The target is a DUF86 domain-containing protein from Archaea.

Target sequence: MKDRVYLLHILESIDLVEEYMRGKSKEDLEENQELQDAIIRRITVIGEAVKNISEELKKANTTIPWTNIAGTRDILVHKYFGVDLNMLWIVINEKLPDLKRKIRSIVQGL

Starting nanobody, numbered sequentially along the chain: EVQLVESGGGLVQPGGSLRLSCAASGGTSFFNIYGWFRQAPGKEREFVAAIDADSGSTAYADSVKGRFTISADNSKNTAYLQMNSLKPEDTAVYYCAKLNDALLLDWGQGTLVTVSS

Predicted starting complex, target first:
């Protein structure tokens, strides 16, 4: 079963976001377009990995909104209507850590 | 696509209060984050407040801290902005937004708030 590989890709992407943000403030994020783009790219990789996870595993783990996460692979960053940094800050500090915890639990049970 | 409908705007005196509502339809998102933005005449649209509807975590622009409160009710798919101690400089069109799965904002049409004596 290939599900473990894709789950580890999700964890790796979250770990990279944490590494990119180490020692960074919200102001640092605001001032650094390259950092913003790198984080957004990690989120799209998470979405791509989710598309490859089996329906069996998804059905067994319904607290994770798999379909919505898979939609992140289609992220388009537009300068005029780009990602709001207040919202991205919440994603980085709230949503990704919660997902990491849930994915780790799944991997440990495999 | 999420549809957002704002309500609650109007004319209010300085020092008064208004409560804006933003009803979302068209499903859920992984992020489930609502925001309020505003645009005064001749100015760029600016951030006012955001809430993670799942955790309750909030963020506010400095200009509104202590006066505005954002909240959300997931059972109604609705976010609220309670605006107290309103000032003439709060006059603007207020827009609700919701972060979609592509990390872009879906926008409402806006509701006008006028603070004038």
């Amino acid at each position: 079963m290939k599900d473990r590989v894709y789950l580890l890709h999700i964890l790796e992407s979250i770990d990279l976001v944490e590494e990119y943000m180490r020692g960074k403030s919200k102001e640092d994020l605001e001032e650094n377009q390259e950092l913003q783009d790198a984080i957004i790219r990690r989120i799209t990789v998470i979405g791509e990995a989710v598309k490859n996870i089996s329906e069996e595993l998804k059905k067994a783990n319904t607290t994770i909104p798999w379909t919505n996460i898979a939609g992140t692979r289609d992220i388009l960053v537009h300068k005029y209507f780009g990602v709001d940094l207040n919202m991205l800050w919440i994603v980085i500090n709230e949503k990704l850590p919660d997902l990491k915890r849930k994915i780790r639990s799944i991997v440990q049970g495999l | 696509e999420v549809q957002l409908v704002e309500s609650g705007g109007g004319l209010v005196q300085p020092g008064g209060s208004l409560r804006l509502s933003c009803a979302a339809s068209g499903g859920t998102s992984f992020f489930n984050i609502y925001g309020w933005f505003r645009q005064a005449p001749g100015k760029e649209r600016e951030f006012v407040a955001a809430i993670d509807a799942d955790s309750g975590s909030t963020a506010y622009a400095d200009s509104v801290k202590g006066r505005f409160t954002i909240s959300a009710d997931n059972s109604k798919n609705t976010a609220y902005l309670q605006m107290n101690s309103l000032k003439p400089e709060d006059t603007a069109v207020y827009y609700c937004a919701k972060l979609n799965d592509a990390l872009l904002l879906d926008w409402g049409q806006g509701t006008l708030v006028t603070v004038s004596s």

Every structure and binding outcome here is computed, and none has been measured.

Does combining S29->T, F31->I and I33->Y in CDR1 weaken the binder? Yes, it is predicted to be far weaker. In the starting design, S29 grazes target N68, F31 packs against target T72, V91 and K95, and I33 rests on target M87 and I90. The variant has no reliable pose, and this round cannot separate the three mutations. The starting design remains the parent sequence, the best so far, on which the next round builds.

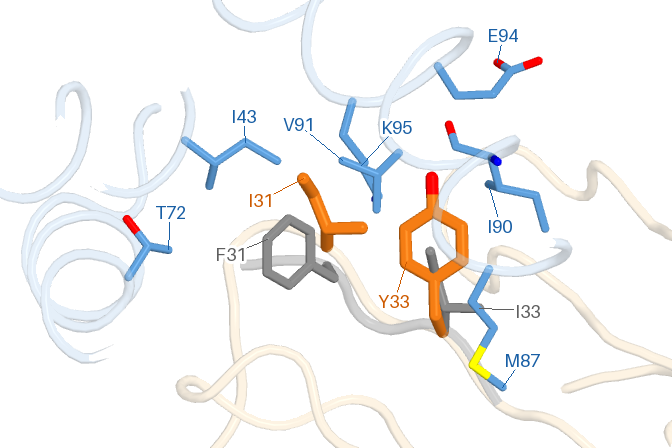
I33->Y and F31->I, overlaid on the earlier pose near target T72, M87, I90 and V91, with old side chains gray, new ones orange and target residues blue. These views use one predicted model apiece and draw its polar contacts as dashes; a bond that most other predictions lack is treated as absent in the text.

What is the best estimate for D101->R in CDR3? Binding weakens sharply, by this estimate, and the mutation is dropped. The binder's D101 hydrogen-bonds to target N68 and sits against G71. With arginine, no convincing complex emerges, perhaps because a long, positive side chain cannot replace a short acceptor so close to the helix.

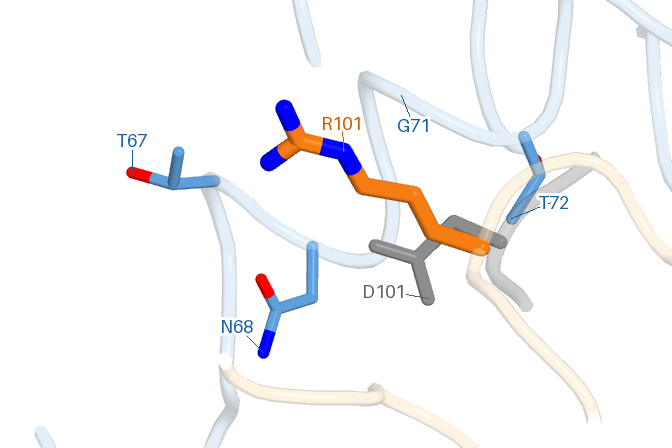
D101->R beside target N68, G71 and T72.

Suppose D52->S is introduced in CDR2: what happens? Predicted binding improves. The aspartate packs on target I90 and forms a salt bridge with K95, but also sits near the negative E94. Serine gives up those contacts and hydrogen-bonds to E94, while binder L104 loses contact with target H78. Turning repulsion into a hydrogen bond apparently outweighs the losses, and this becomes the parent sequence.

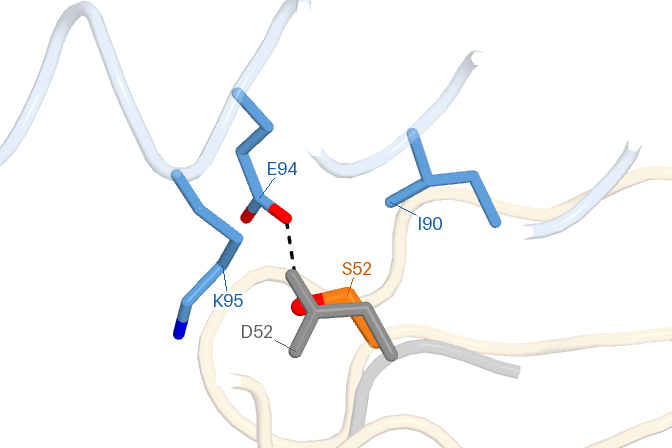
D52->S with target I90, E94 and K95.

Is the L103->R variant worse than the parent sequence? Yes, far worse in the prediction, so leucine stays. This CDR3 residue nestles among target I40, I75 and V83. The arginine variant finds no dependable pose, probably because that hydrophobic patch offers a charge no partner.

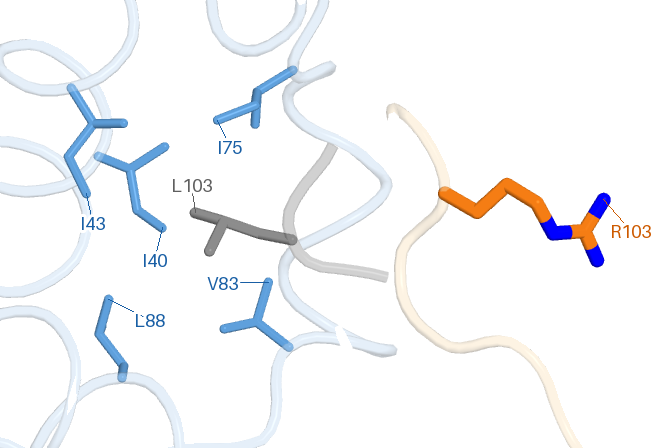
L103->R, overlaid on the earlier pose among target I40, I75 and V83.

Might I33->V make a weaker binder? Yes, the model makes it much weaker, and it is set aside. Valine still touches target M87 and I90, as isoleucine does. Elsewhere, binder L103 gains target L88 and binder A50 loses M87. One methyl group fewer may loosen the fit, but the contacts do not explain so large a drop.

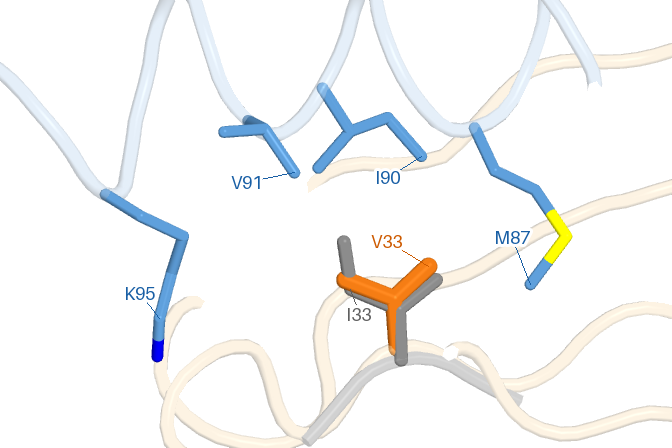
I33->V next to target M87 and I90.

Does I33->F strengthen, weaken or preserve binding? It greatly weakens predicted binding and is not kept. Where isoleucine lies against target M87 and I90, phenylalanine yields no trustworthy pose. Both are hydrophobic, so shape is the likelier problem.

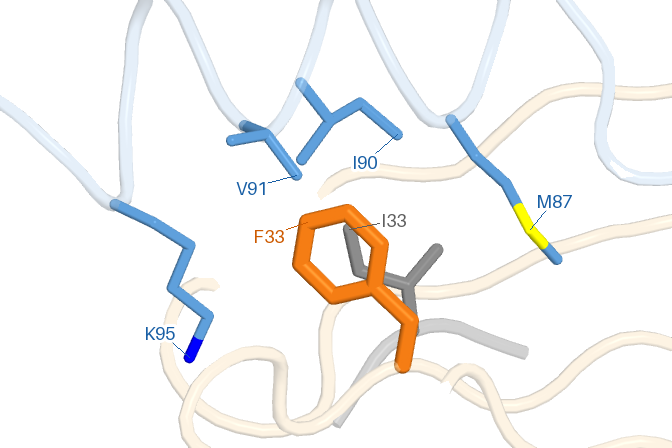
I33->F near target M87, I90 and V91.

What if I33->Y is made by itself? Binding would probably weaken severely. Isoleucine's packing on target M87 and I90 again gives way to an uncertain pose. With a smaller side chain and two aromatic ones all faring badly, the site seems to need a close match in size and shape. I33 stays.

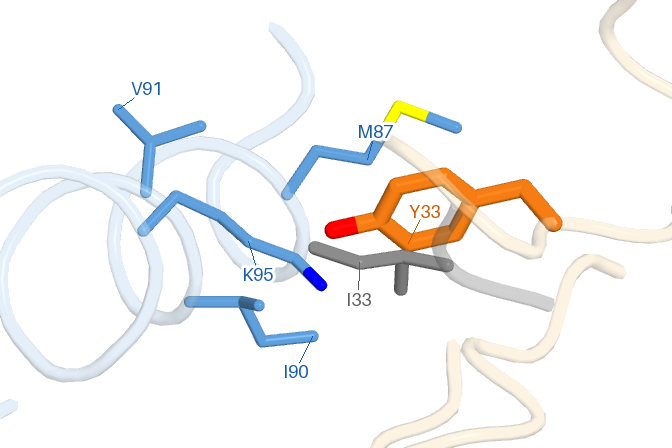
I33->Y near target M87, I90 and V91.

Is a variant carrying A59->S, D101->V and L105->F worse than the parent sequence? Yes, its computed binding is far worse, and all three are discarded. In the parent sequence, A59 in CDR2 brushes target K26, D101 hydrogen-bonds to target N68, and L105 in CDR3 packs on target M87. The variant cannot be placed reliably. Valine's inability to make that hydrogen bond may matter, but no single mutation can be blamed.

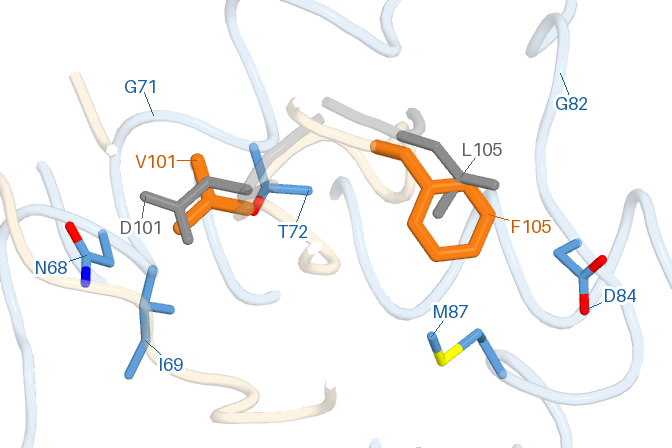
D101->V and L105->F with target N68, G71, D84 and M87.

Would D101->E alone weaken the binder? Yes, by a wide predicted margin, so aspartate stays. Glutamate keeps the hydrogen bond and packing with target N68 and also touches G71, while binder S52 gains a hydrogen bond to target K95. These contacts do not account for the loss. As with arginine, extra length may be hard to accommodate.

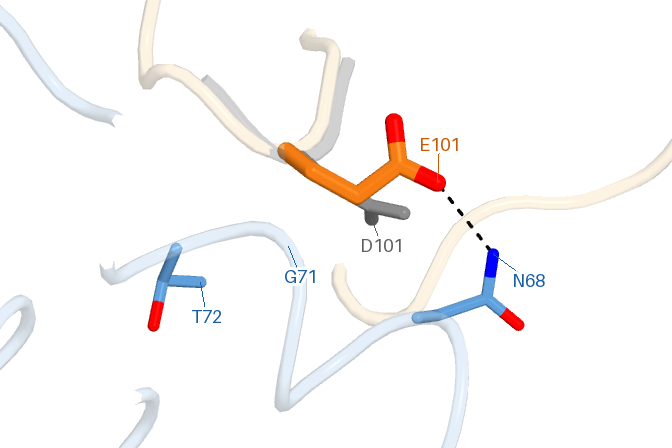
D101->E beside target N68, G71 and T72.

Which way does F31->I move binding on its own? Steeply down, by this estimate, and it goes no further. The binder's F31 covers target T72 and V91 while its backbone hydrogen-bonds to K95. Isoleucine produces no credible pose, which suggests that a branched side chain cannot stand in for the broad, flat ring.

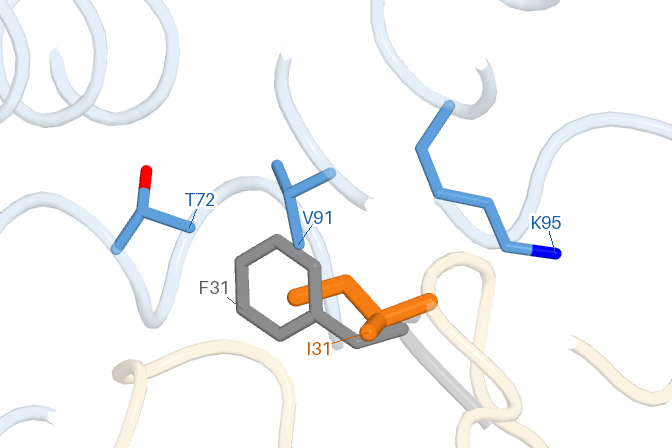
F31->I among target T72, V91 and K95.

Suppose S55->R goes into CDR2: how does binding respond? It would likely improve. Serine hydrogen-bonds to target E94 and packs against it. Arginine keeps the packing and reaches target D98 for a salt bridge, though it also nears the positive R101. Binder S57 gains a backbone hydrogen bond to E94, binder D54 now sits near E94's like charge, and binder F30 loses target K95. The new charge pair plausibly tips the balance, and this is the new parent sequence.

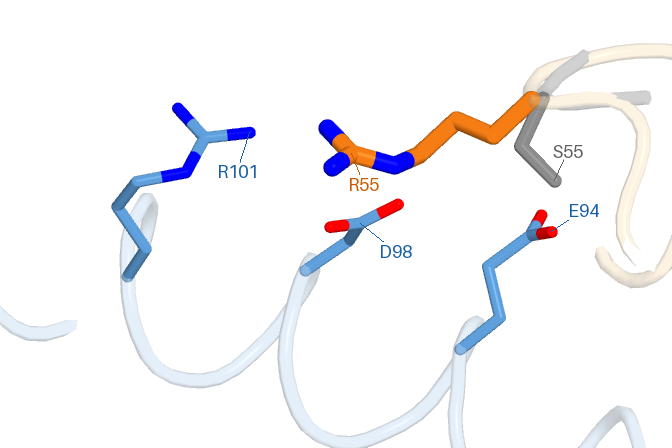
S55->R with target E94, D98 and R101.

Does the A102->P variant bind worse than the parent sequence? Yes, the prediction is much worse, and proline is not adopted. Alanine in CDR3 only skims target I75, whereas proline packs on target I43 and I69. Binder L103 and L104 also gain target I43 and R73, respectively. However, binder T28 loses its hydrogen bond to target N68, and binder F31 leaves target T72. Proline may reposition the loop at the expense of CDR1's grip.

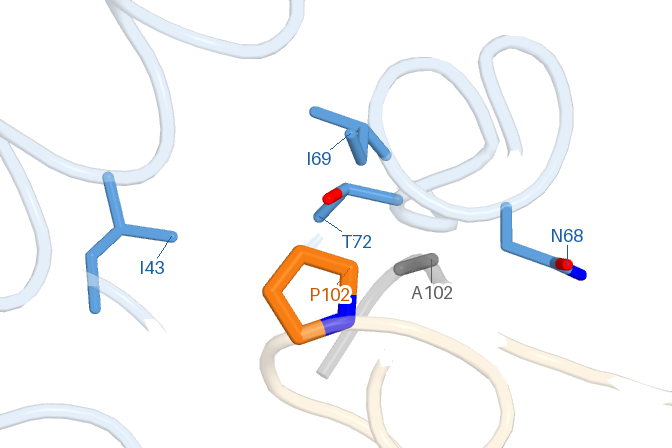
A102->P near target I43, I69 and T72, with the old binder overlaid on the new pose.

Do A102->F, L104->Q and L105->P together weaken the binder? No, it is predicted to be stronger, and all three enter the parent sequence. F102 packs on target D74 and I75, where alanine hardly reaches. Q104 turns leucine's glancing contact with target K79 into packing and a hydrogen bond to its backbone. P105 gives up leucine's contact with target M87, which binder A50 also loses, while binder R55 gains a backbone hydrogen bond to target E94. The added contacts may explain the gain, but credit belongs to the set.

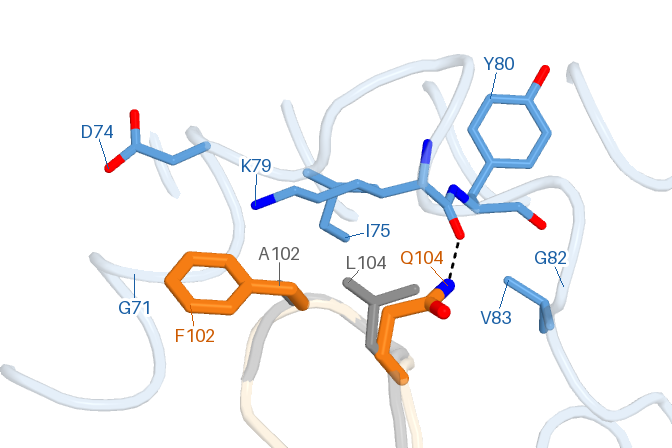
L104->Q and A102->F with target D74, I75 and K79.

What is the estimate for G35->V in CDR1? Computed binding falls heavily, so glycine stays. The binder's G35 lies just within reach of target M87, and the valine variant has no dependable pose. There may be no room for a side chain, either against the target or within the nanobody.

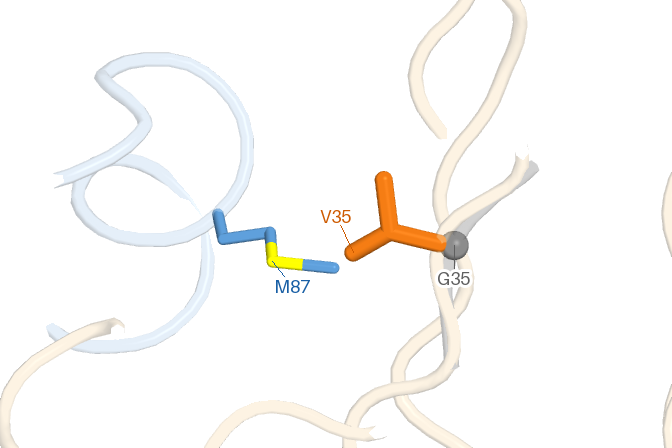
G35->V, overlaid on the earlier pose beside target M87.

What happens if S29->D, A50->P and R55->K are introduced together? Binding would probably weaken a great deal, and the set is dropped. D29 grazes target N68 just as serine does. P50 in CDR2 packs on target I90, which alanine only brushes. K55 keeps the salt bridge to target D98 but lacks R55's backbone hydrogen bond to E94. Binder T28 and S57 lose backbone hydrogen bonds to target N68 and E94, respectively, and binder F30 loses target L99. Binder L103 gains packing on target V83 and a backbone hydrogen bond to D84. The lost bonds may matter most, though no one mutation can be singled out.

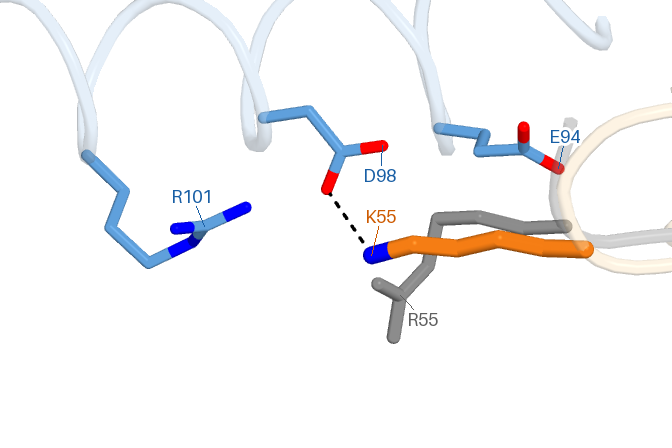
R55->K with target E94, D98 and R101.

Is the F30->S variant worse than the parent sequence? Yes, far worse as modelled, and F30 stays. Its ring in CDR1 contacts target P65, N68, I69 and L99. With serine there is no reliable pose, probably because a small polar group cannot fill that largely hydrophobic site.

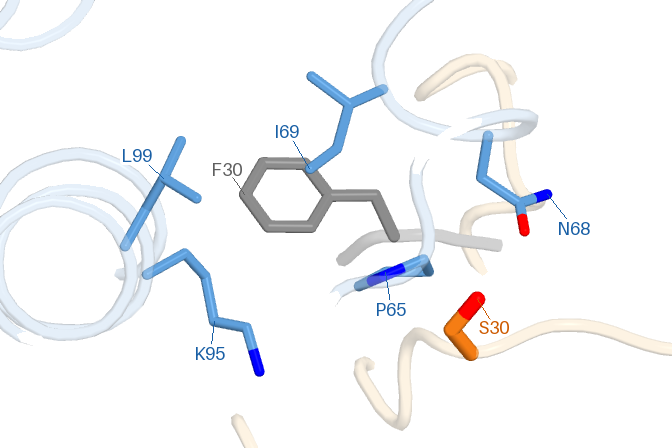
F30->S, overlaid on the earlier pose near target P65, N68, I69 and L99.

The best design overall carries D52->S, S55->R, A102->F, L104->Q and L105->P. It has a confidently modelled interface and is predicted to bind far better than the start.

Final sequence: EVQLVESGGGLVQPGGSLRLSCAASGGTSFFNIYGWFRQAPGKEREFVAAISADRGSTAYADSVKGRFTISADNSKNTAYLQMNSLKPEDTAVYYCAKLNDFLQPDWGQGTLVTVSS

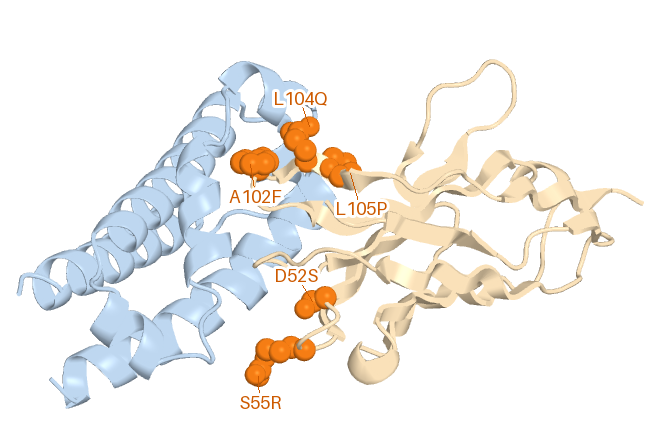
The whole final complex, with the target pale blue, the binder pale orange and side chains that differ from the start as orange spheres.

Against this target, the predictions favor closely fitted hydrophobic anchors on the binder: F30 at target P65 and I69, F31 at T72 and V91, I33 at M87 and I90, and L103 at I40 and I75. They also favor the short binder D101 at target N68 and glycine at binder position 35. Along the target helix bearing E94 and D98, they prefer a small, neutral hydrogen-bond donor at binder position 52 and arginine at 55. In CDR3, F102, Q104 and P105 are favored as a group, with the ring on target D74 and I75 and the amide at K79's backbone.

The predictions argue against trimming the CDR1 rings, resizing I33, lengthening D101, putting a charge at binder position 103 or placing proline at 102. Even conservative swaps that keep the same contacts can carry a large predicted cost.